Designing a nanobody against a DUF6953 family protein

How can one binder satisfy a surface that is oily in some places and charged in others? This site, on a DUF6953 family protein from Mycobacteriales, sets helical aromatic and sulfur-containing side chains among acids, lysine and polar loop residues. Covering the oily parts is usually favorable, but polar groups that lose their water need new partners. All structures and binding outcomes here are model predictions, not laboratory measurements.

Target sequence: MSTTKEDIACWMIKQFDDQRTISQYAMVTRIKKTFGPEWVYKNENGNPAIHKGVLAEFRKLHNGSIVWDKSYRQWKDTRNKEN

Starting nanobody: QVQLVETGGGSVQAGDSLTLSCAASERTSDFLRTGWYRQVPGKEREPVAALRWFLDSANYADSVEGRFTISRDNAKNTMYLRMSSLKPEDTAVYYCAALYISKSGKREEYWGQGTQVTVSS

Predicted structure:
């Protein structure tokens, strides 16, 4: 089975199951290790970044429930979890 | 150690319907993606239908869209492929498959042993 951008996006959602906050640097590191370097890149400012198509799918999946914090370059999961 | 078991294959006539079942030994909601593949002898295994379990969305190969339907019964840990308007070119061994990727990145692919579907003209 080939890895798809949707697979990676779904997997990113699951990273928040037991972690409220994940930085972009941490997420890029996890994606690179798990799925390979083709899914990450260095943007024009030299910052680590995730494949744009993967991010688009990730945004669709969480539909605003995982909020981006520009100041700290991290996501915060705002979903109400009992599990 | 997930086990997948396909049942429901057989021989039918063109135009008939047939439903395949895939029973899983563990809850399929833990999988990232599940689905059906098929293989004709001498050709590569090709995707037929896929279901992203927790998203409840399905995708189909162009050649089967409108004729095949993937579904699930979470209480039974079972996935189904309902095949209608069958054609001789649908003749193949059908496999169910599951993709699991842990939070730490451990990747596991699980495959059933396959069930033969034969469609006579």
């Amino acid at each position: 089975m080939s890895t798809t951008k949707e697979d990676i996006a779904c997997w990113m959602i699951k990273q928040f199951d037991d972690q409220r906050t994940i930085s972009q640097y941490a997420m890029v590191t996890r994606i690179k290790k798990t799925f390979g370097p083709e899914w990450v890149y260095k943007n024009e400012n030299g910052n680590p970044a995730i494949h744009k198509g993967v991010l688009a799918e990730f945004r669709k999946l969480h539909n605003g429930s995982i909020v981006w914090d520009k100041s700290y370059r991290q996501w915060k999961d705002t979903r109400n979890k009992e599990n | 150690q997930v086990q997948l078991v396909e049942t429901g294959g057989g021989s039918v006539q063109a135009g008939d319907s047939l439903t395949l079942s895939c029973a899983a030994s563990e809850r399929t909601s833990d999988f990232l993606r599940t689905g059906w593949y098929r293989q004709v002898p001498g050709k590569e295994r090709e995707p037929v239908a896929a279901l992203r379990w927790f998203l409840d969305s399905a995708n189909y190969a162009d050649s089967v869209e409108g004729r095949f339907t993937i579904s699930r019964d979470n209480a039974k840990n079972t996935m189904y492929l309902r095949m209608s308007s069958l054609k001789p070119e649908d003749t193949a061994v059908y496999y169910c498959a599951a993709l699991y990727i842990s939070k730490s990145g451990k990747r596991e692919e699980y495959w059933g042993q396959g069930t033969q579907v034969t469609v006579s003209s």

Residues are numbered sequentially along each chain, not by an antibody scheme. Each step makes replacements in the parent, the best nanobody so far, and is judged against it.

Do L32H and F54T tighten or loosen the modelled complex? They loosen it, and the parent stays. In CDR1, L32 lies against target D7, C10, W11 and K14, and histidine keeps all but D7. In CDR2, F54 covers target C10 and K14, whereas threonine finds no lasting partner. Both replacements add polarity, so poorer nonpolar cover is a plausible cause.

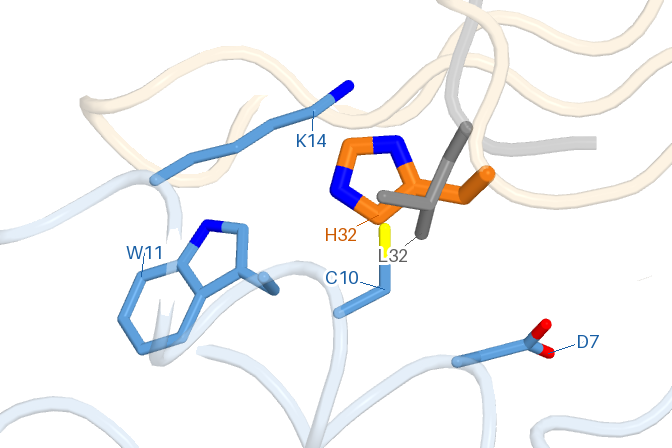
L32H beside target D7, C10, W11 and K14, with the old side chain gray, the new one orange and target residues blue. The close-ups each come from a single predicted structure, whose polar contacts are dashed; some don't hold up in repeat predictions, and the text doesn't count them.

R33I with F54V: keep or toss? Toss; predicted binding is far worse, and the model cannot place the binder reliably. In the parent, CDR1's R33 touches target M1, hydrogen-bonds to the backbone of target S2 and forms a salt bridge with target D7. Isoleucine can supply neither polar interaction, and valine shortens the reach of position 54, so either could be responsible.

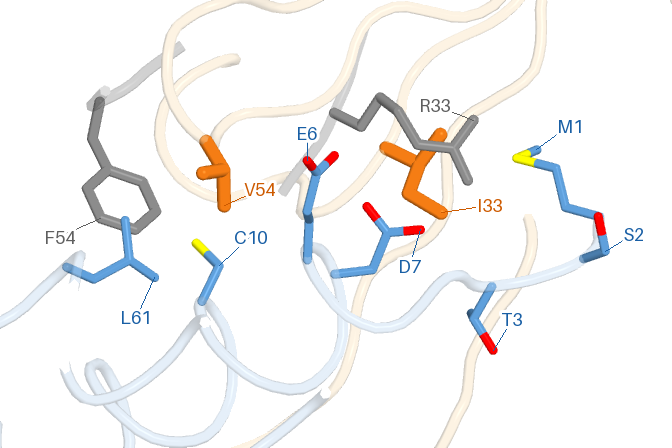
R33I and F54V with target residues including M1, S2, D7 and C10.

True or false: with L32S and A97T, the binder holds the target less well than the parent. True, far less well in the prediction, with no dependable arrangement of the complex. Serine is probably too small and polar to replace leucine against target C10 and W11. CDR3's A97 only grazes target M1, but a branched threonine there may add to the trouble.

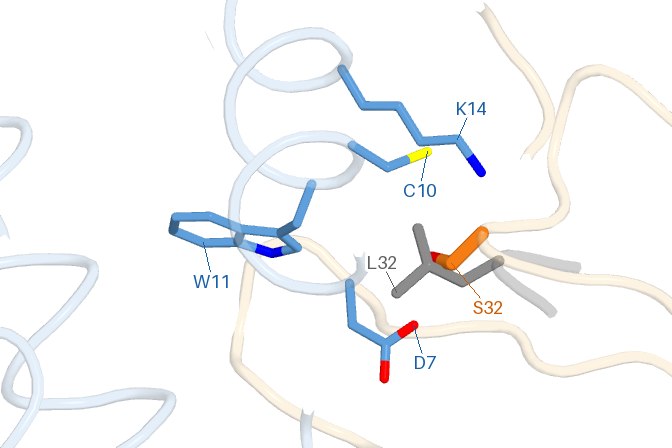
L32S near target D7, C10, W11 and K14.

What do A98Y and G105E do to target engagement? It is predicted to be much weaker, and the binder's position becomes uncertain. In CDR3, A98 just reaches target M1, and G105 brushes target W11 and T34. A small residue with little contact need not have room to grow, and the larger side chains may crowd the interface or reshape the loop.

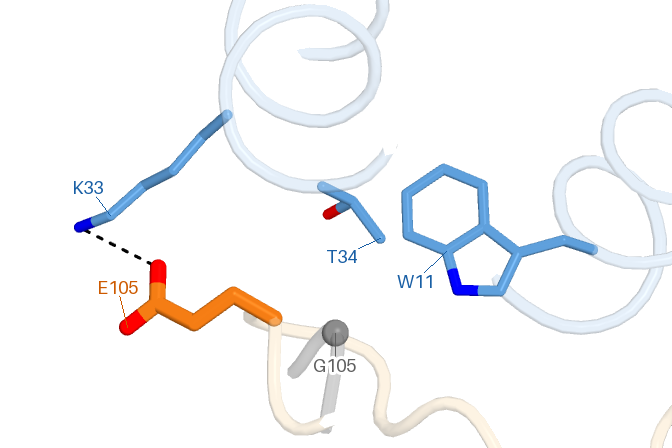
G105E near target W11, K33 and T34.

Given R52K and K103W, would the binder hold on more firmly? No, far less firmly in the model, which finds no convincing complex. CDR2's R52 hydrogen-bonds to target T4, rests against target E6 and pairs with target D7. Lysine keeps the charge but has less reach. CDR3's K103 makes a backbone hydrogen bond to target Q15 and a salt bridge to target D18, and tryptophan cannot form that bridge.

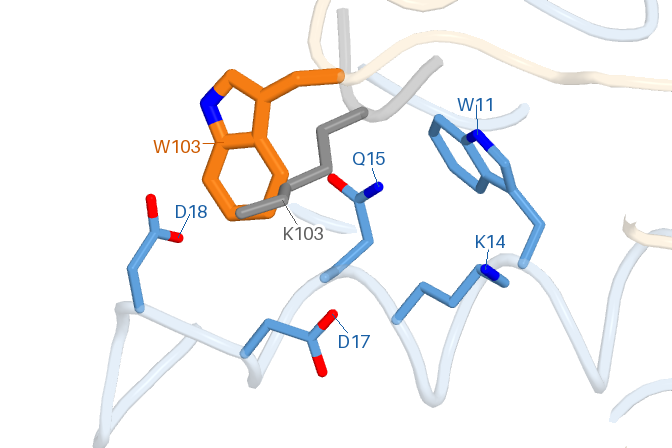
K103W, laid onto the earlier design's pose, near target K14, Q15 and D18.

Can R33Y and K103Y be regarded as beneficial? No, they are predicted to be severely detrimental, leaving the binding geometry unresolved. Tyrosine can donate a hydrogen bond but carries no positive charge. Losing the salt bridges to both target D7 and D18 is a likely explanation, though their shares cannot be separated.

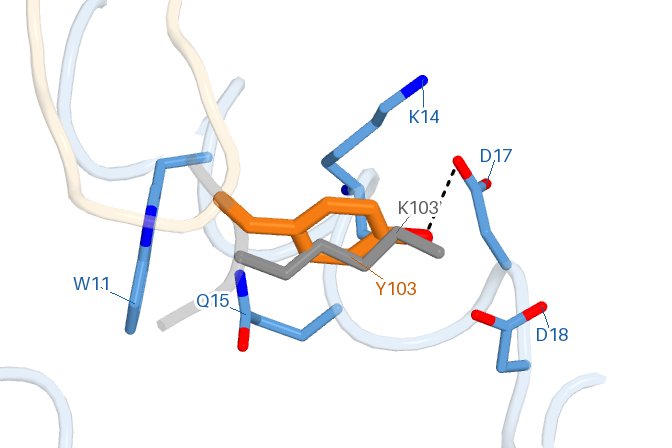
K103Y near target K14, Q15 and D18.

Do S29K and G105S tighten or loosen the complex? Neither; predicted binding is about the same, so the parent stays. Position 29 in CDR1 gives up a faint touch on target K14. S105 settles against target K33 and T34, hydrogen-bonding to the latter, and binder I101 also reaches that threonine. However, binder S102 and K103 lose their backbone hydrogen bonds to target W11 and Q15. These and smaller shifts appear to cancel.

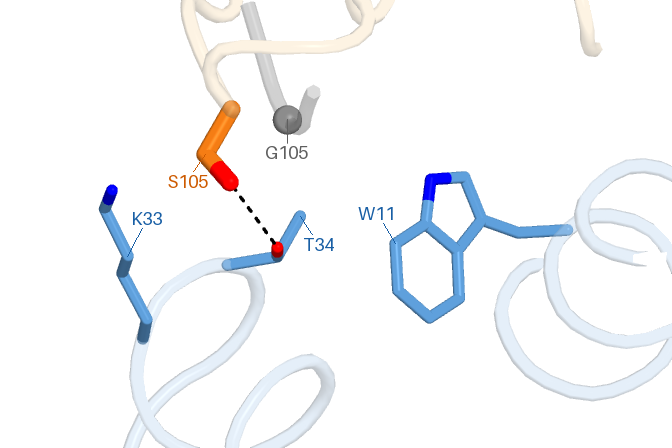
G105S beside target W11, K33 and T34.

W53I with L55A: keep or toss? Keep; predicted binding improves, and this becomes the parent. In CDR2, W53 has no lasting target contact, but isoleucine reaches target C10. Meanwhile, shrinking L55 gives up C10 and most of its contact with target L61. Binder R52 now meets C10 too, while binder L32 leaves target K14. Smaller side chains may let the loop sit better against the helix.

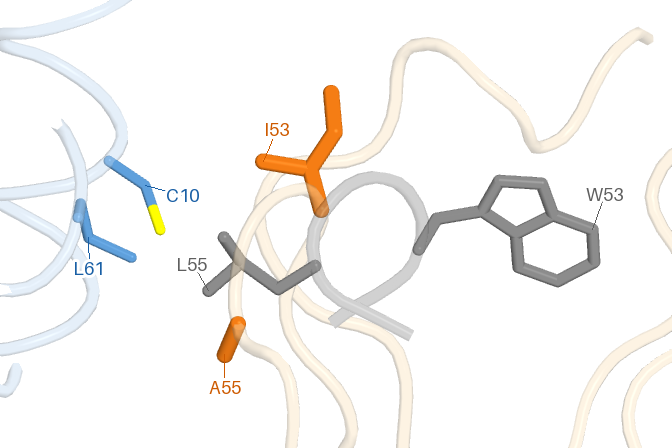
W53I and L55A with target C10 and L61.

True or false: with T34M and R52Y, the binder holds the target less well than the parent. False; it is predicted to bind better, and both replacements carry forward. Y52 keeps the hydrogen bond to target T4 and lies across target E6, D7 and C10. The ring's broad contact may make up for the lost salt bridge, even as binder I53 and F54 leave C10. Binder position 34, in CDR1, has no steady contact before or after, so any contribution from methionine is probably indirect.

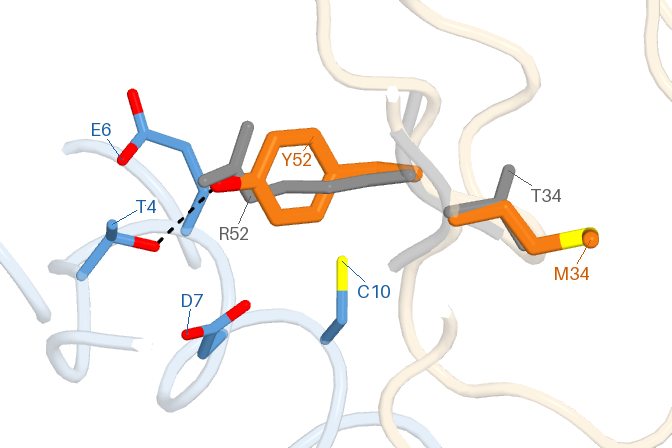
R52Y and T34M with target T4, E6, D7 and C10.

What follows from Y52N and R107N? Much weaker engagement is predicted, with no trustworthy placement of the binder. Asparagine can hydrogen-bond, but it is short. It probably cannot span target T4 to C10 as tyrosine does, or reproduce the hydrogen bonds that CDR3's R107 makes to target T3 and the backbone of target M1.

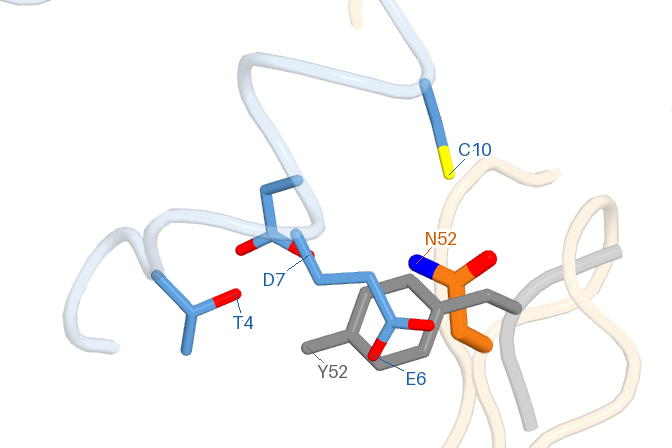
Y52N near target T4, E6, D7 and C10.

With N59L and Y110L, would the grip be firmer? No, the modelled grip is far weaker. In this parent, CDR2's N59 hydrogen-bonds to target E6, which leucine cannot do, and CDR3's Y110 skims target M1. Neither leucine keeps a steady contact. Binder F54 shifts from target I13 to C10 and K14, and binder S102 and K103 lose their backbone hydrogen bonds, suggesting a disturbance beyond the replaced positions.

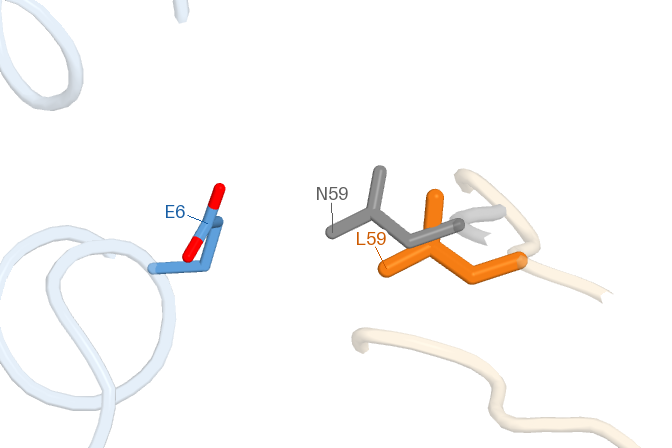
N59L near target E6.

Can F54L and D56E be regarded as beneficial? Yes, predicted binding improves, making this the parent. F54 touches only target I13, while leucine touches both I13 and C10. A flexible, nonpolar side chain may fit this patch better than a rigid ring. Nearby in CDR2, position 56 has no steady target contact with either acid, though an indirect benefit remains possible.

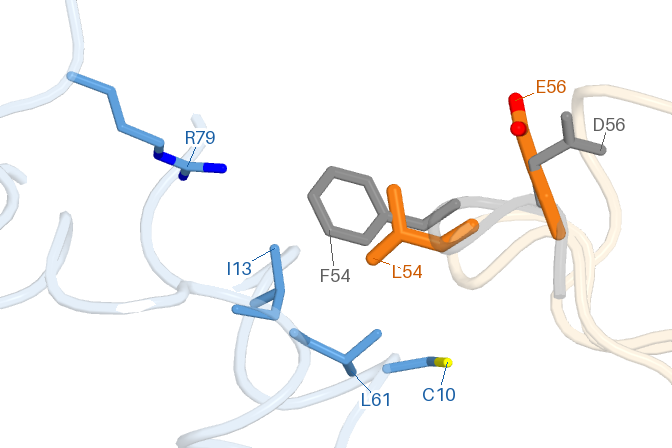
F54L and D56E with target C10, I13, L61 and R79.

Do R33S and L99I tighten or loosen the modelled complex? They loosen it greatly, and no reliable fit emerges. Serine lacks the charge to pair with target D7 and probably the length to reach the backbone of target S2. CDR3's L99 only grazes target M1 and D7, making the lost arginine the stronger suspect, although isoleucine could disturb the loop.

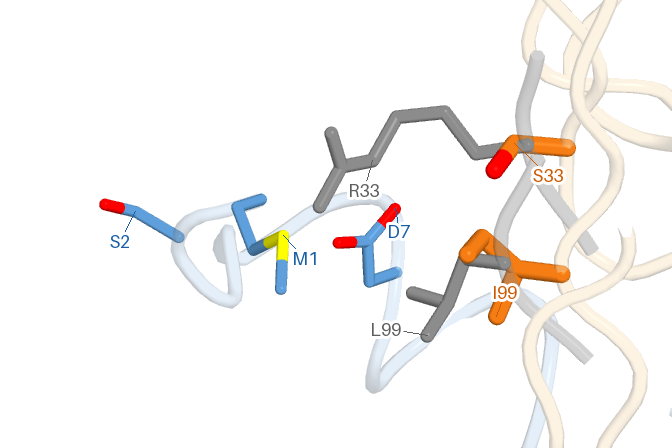
R33S and L99I near target M1, S2 and D7.

F31V with Y52L: keep or toss? Toss; predicted binding is far worse. L52 still touches target E6 but loses target D7 and the hydrogen bond to target T4, which suggests that nonpolar bulk alone is insufficient here. Position 31 in CDR1 has no steady contact either way, but may support its loop. New contacts with target M1 and T3 do not rescue the design.

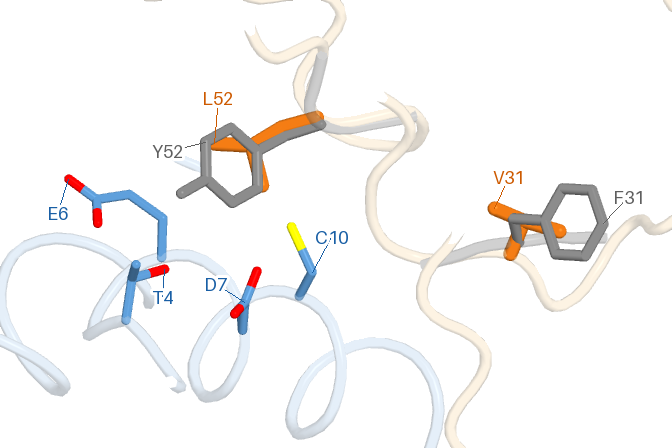
Y52L and F31V with target T4, E6, D7 and C10.

True or false: with Y52R and K103S, the binder holds the target less well than the parent. True, and by a wide predicted margin. Arginine keeps the hydrogen bond to target T4 and restores its salt bridge to target D7. S103, however, only brushes target W11 and Q15, losing both the backbone hydrogen bond and the bridge to target D18. The cost could lie in the missing lysine, the missing ring or both.

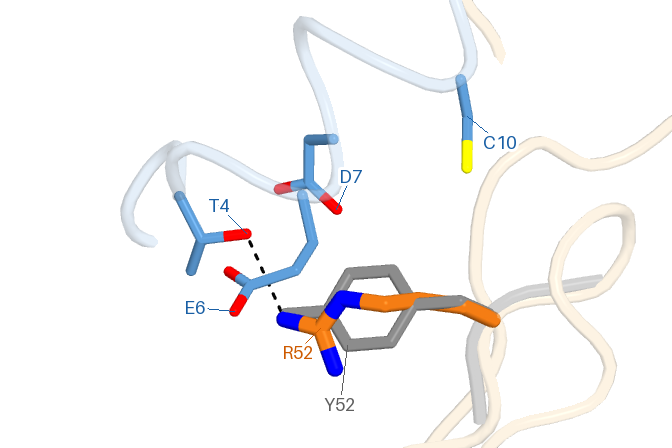
Y52R beside target T4, E6, D7 and C10.

What should we expect from S102E and Y110S? Probably weaker engagement, according to the model. Both CDR3 positions lose touch with the target, giving up a backbone hydrogen bond to target W11 and a light contact with target M1. Binder K103 also loses its hydrogen bond to target Q15, and binder L32 leaves target D7. Glutamate has the same backbone atoms as serine, so the lost bond suggests that the loop has moved.

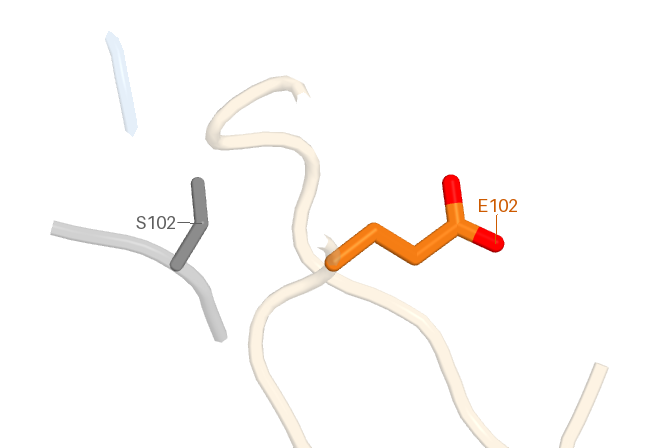
S102E, with the old binder laid onto the new pose and no target residue close enough to draw.

Would R33G and S102G give a firmer hold? No, the predicted hold is far weaker, and the model settles on no credible complex. Glycine at 33 removes the side chain that links target S2 and D7. At 102 it could still make the backbone bond to target W11, but its flexibility may make that shape harder to maintain.

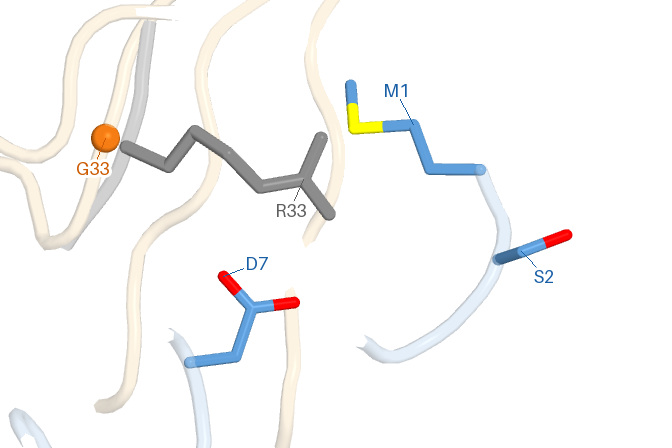
R33G, laid onto the earlier design's pose, near target M1, S2 and D7.

The best design overall carries T34M, R52Y, W53I, F54L, L55A and D56E. It is predicted to bind far better than the starting nanobody, with a confidently modelled interface.

Final nanobody: QVQLVETGGGSVQAGDSLTLSCAASERTSDFLRMGWYRQVPGKEREPVAALYILAESANYADSVEGRFTISRDNAKNTMYLRMSSLKPEDTAVYYCAALYISKSGKREEYWGQGTQVTVSS

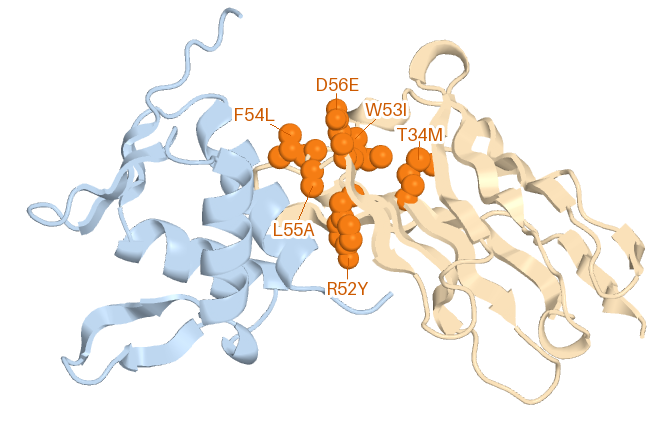
The final complex, with the target pale blue, the binder pale orange and side chains that differ from the start as orange spheres.

What, then, does this target want? Since replacements came in pairs, each preference is an inference. The predictions favor nonpolar cover from binder L32, L54 and I101 over target C10, W11, I13 and F35, with compact residues at binder positions 53 and 55. They favor tyrosine at 52, combining a broad ring with a hydrogen bond to target T4, and a hydrogen-bonding partner such as N59 for target E6.

They also favor positive charges at binder R33 and K103, facing target D7 and D18; every variant lacking either fares far worse. In the final model, CDR3 hydrogen-bonds to target W11 and Q15 through its backbone, while binder R107 and E109 and framework residues Y37 and W111 surround target M1. The predictions argue against losing those positive charges, putting polar residues at 32 or 54, shortening 52, or adding large side chains at 98 and 105 together.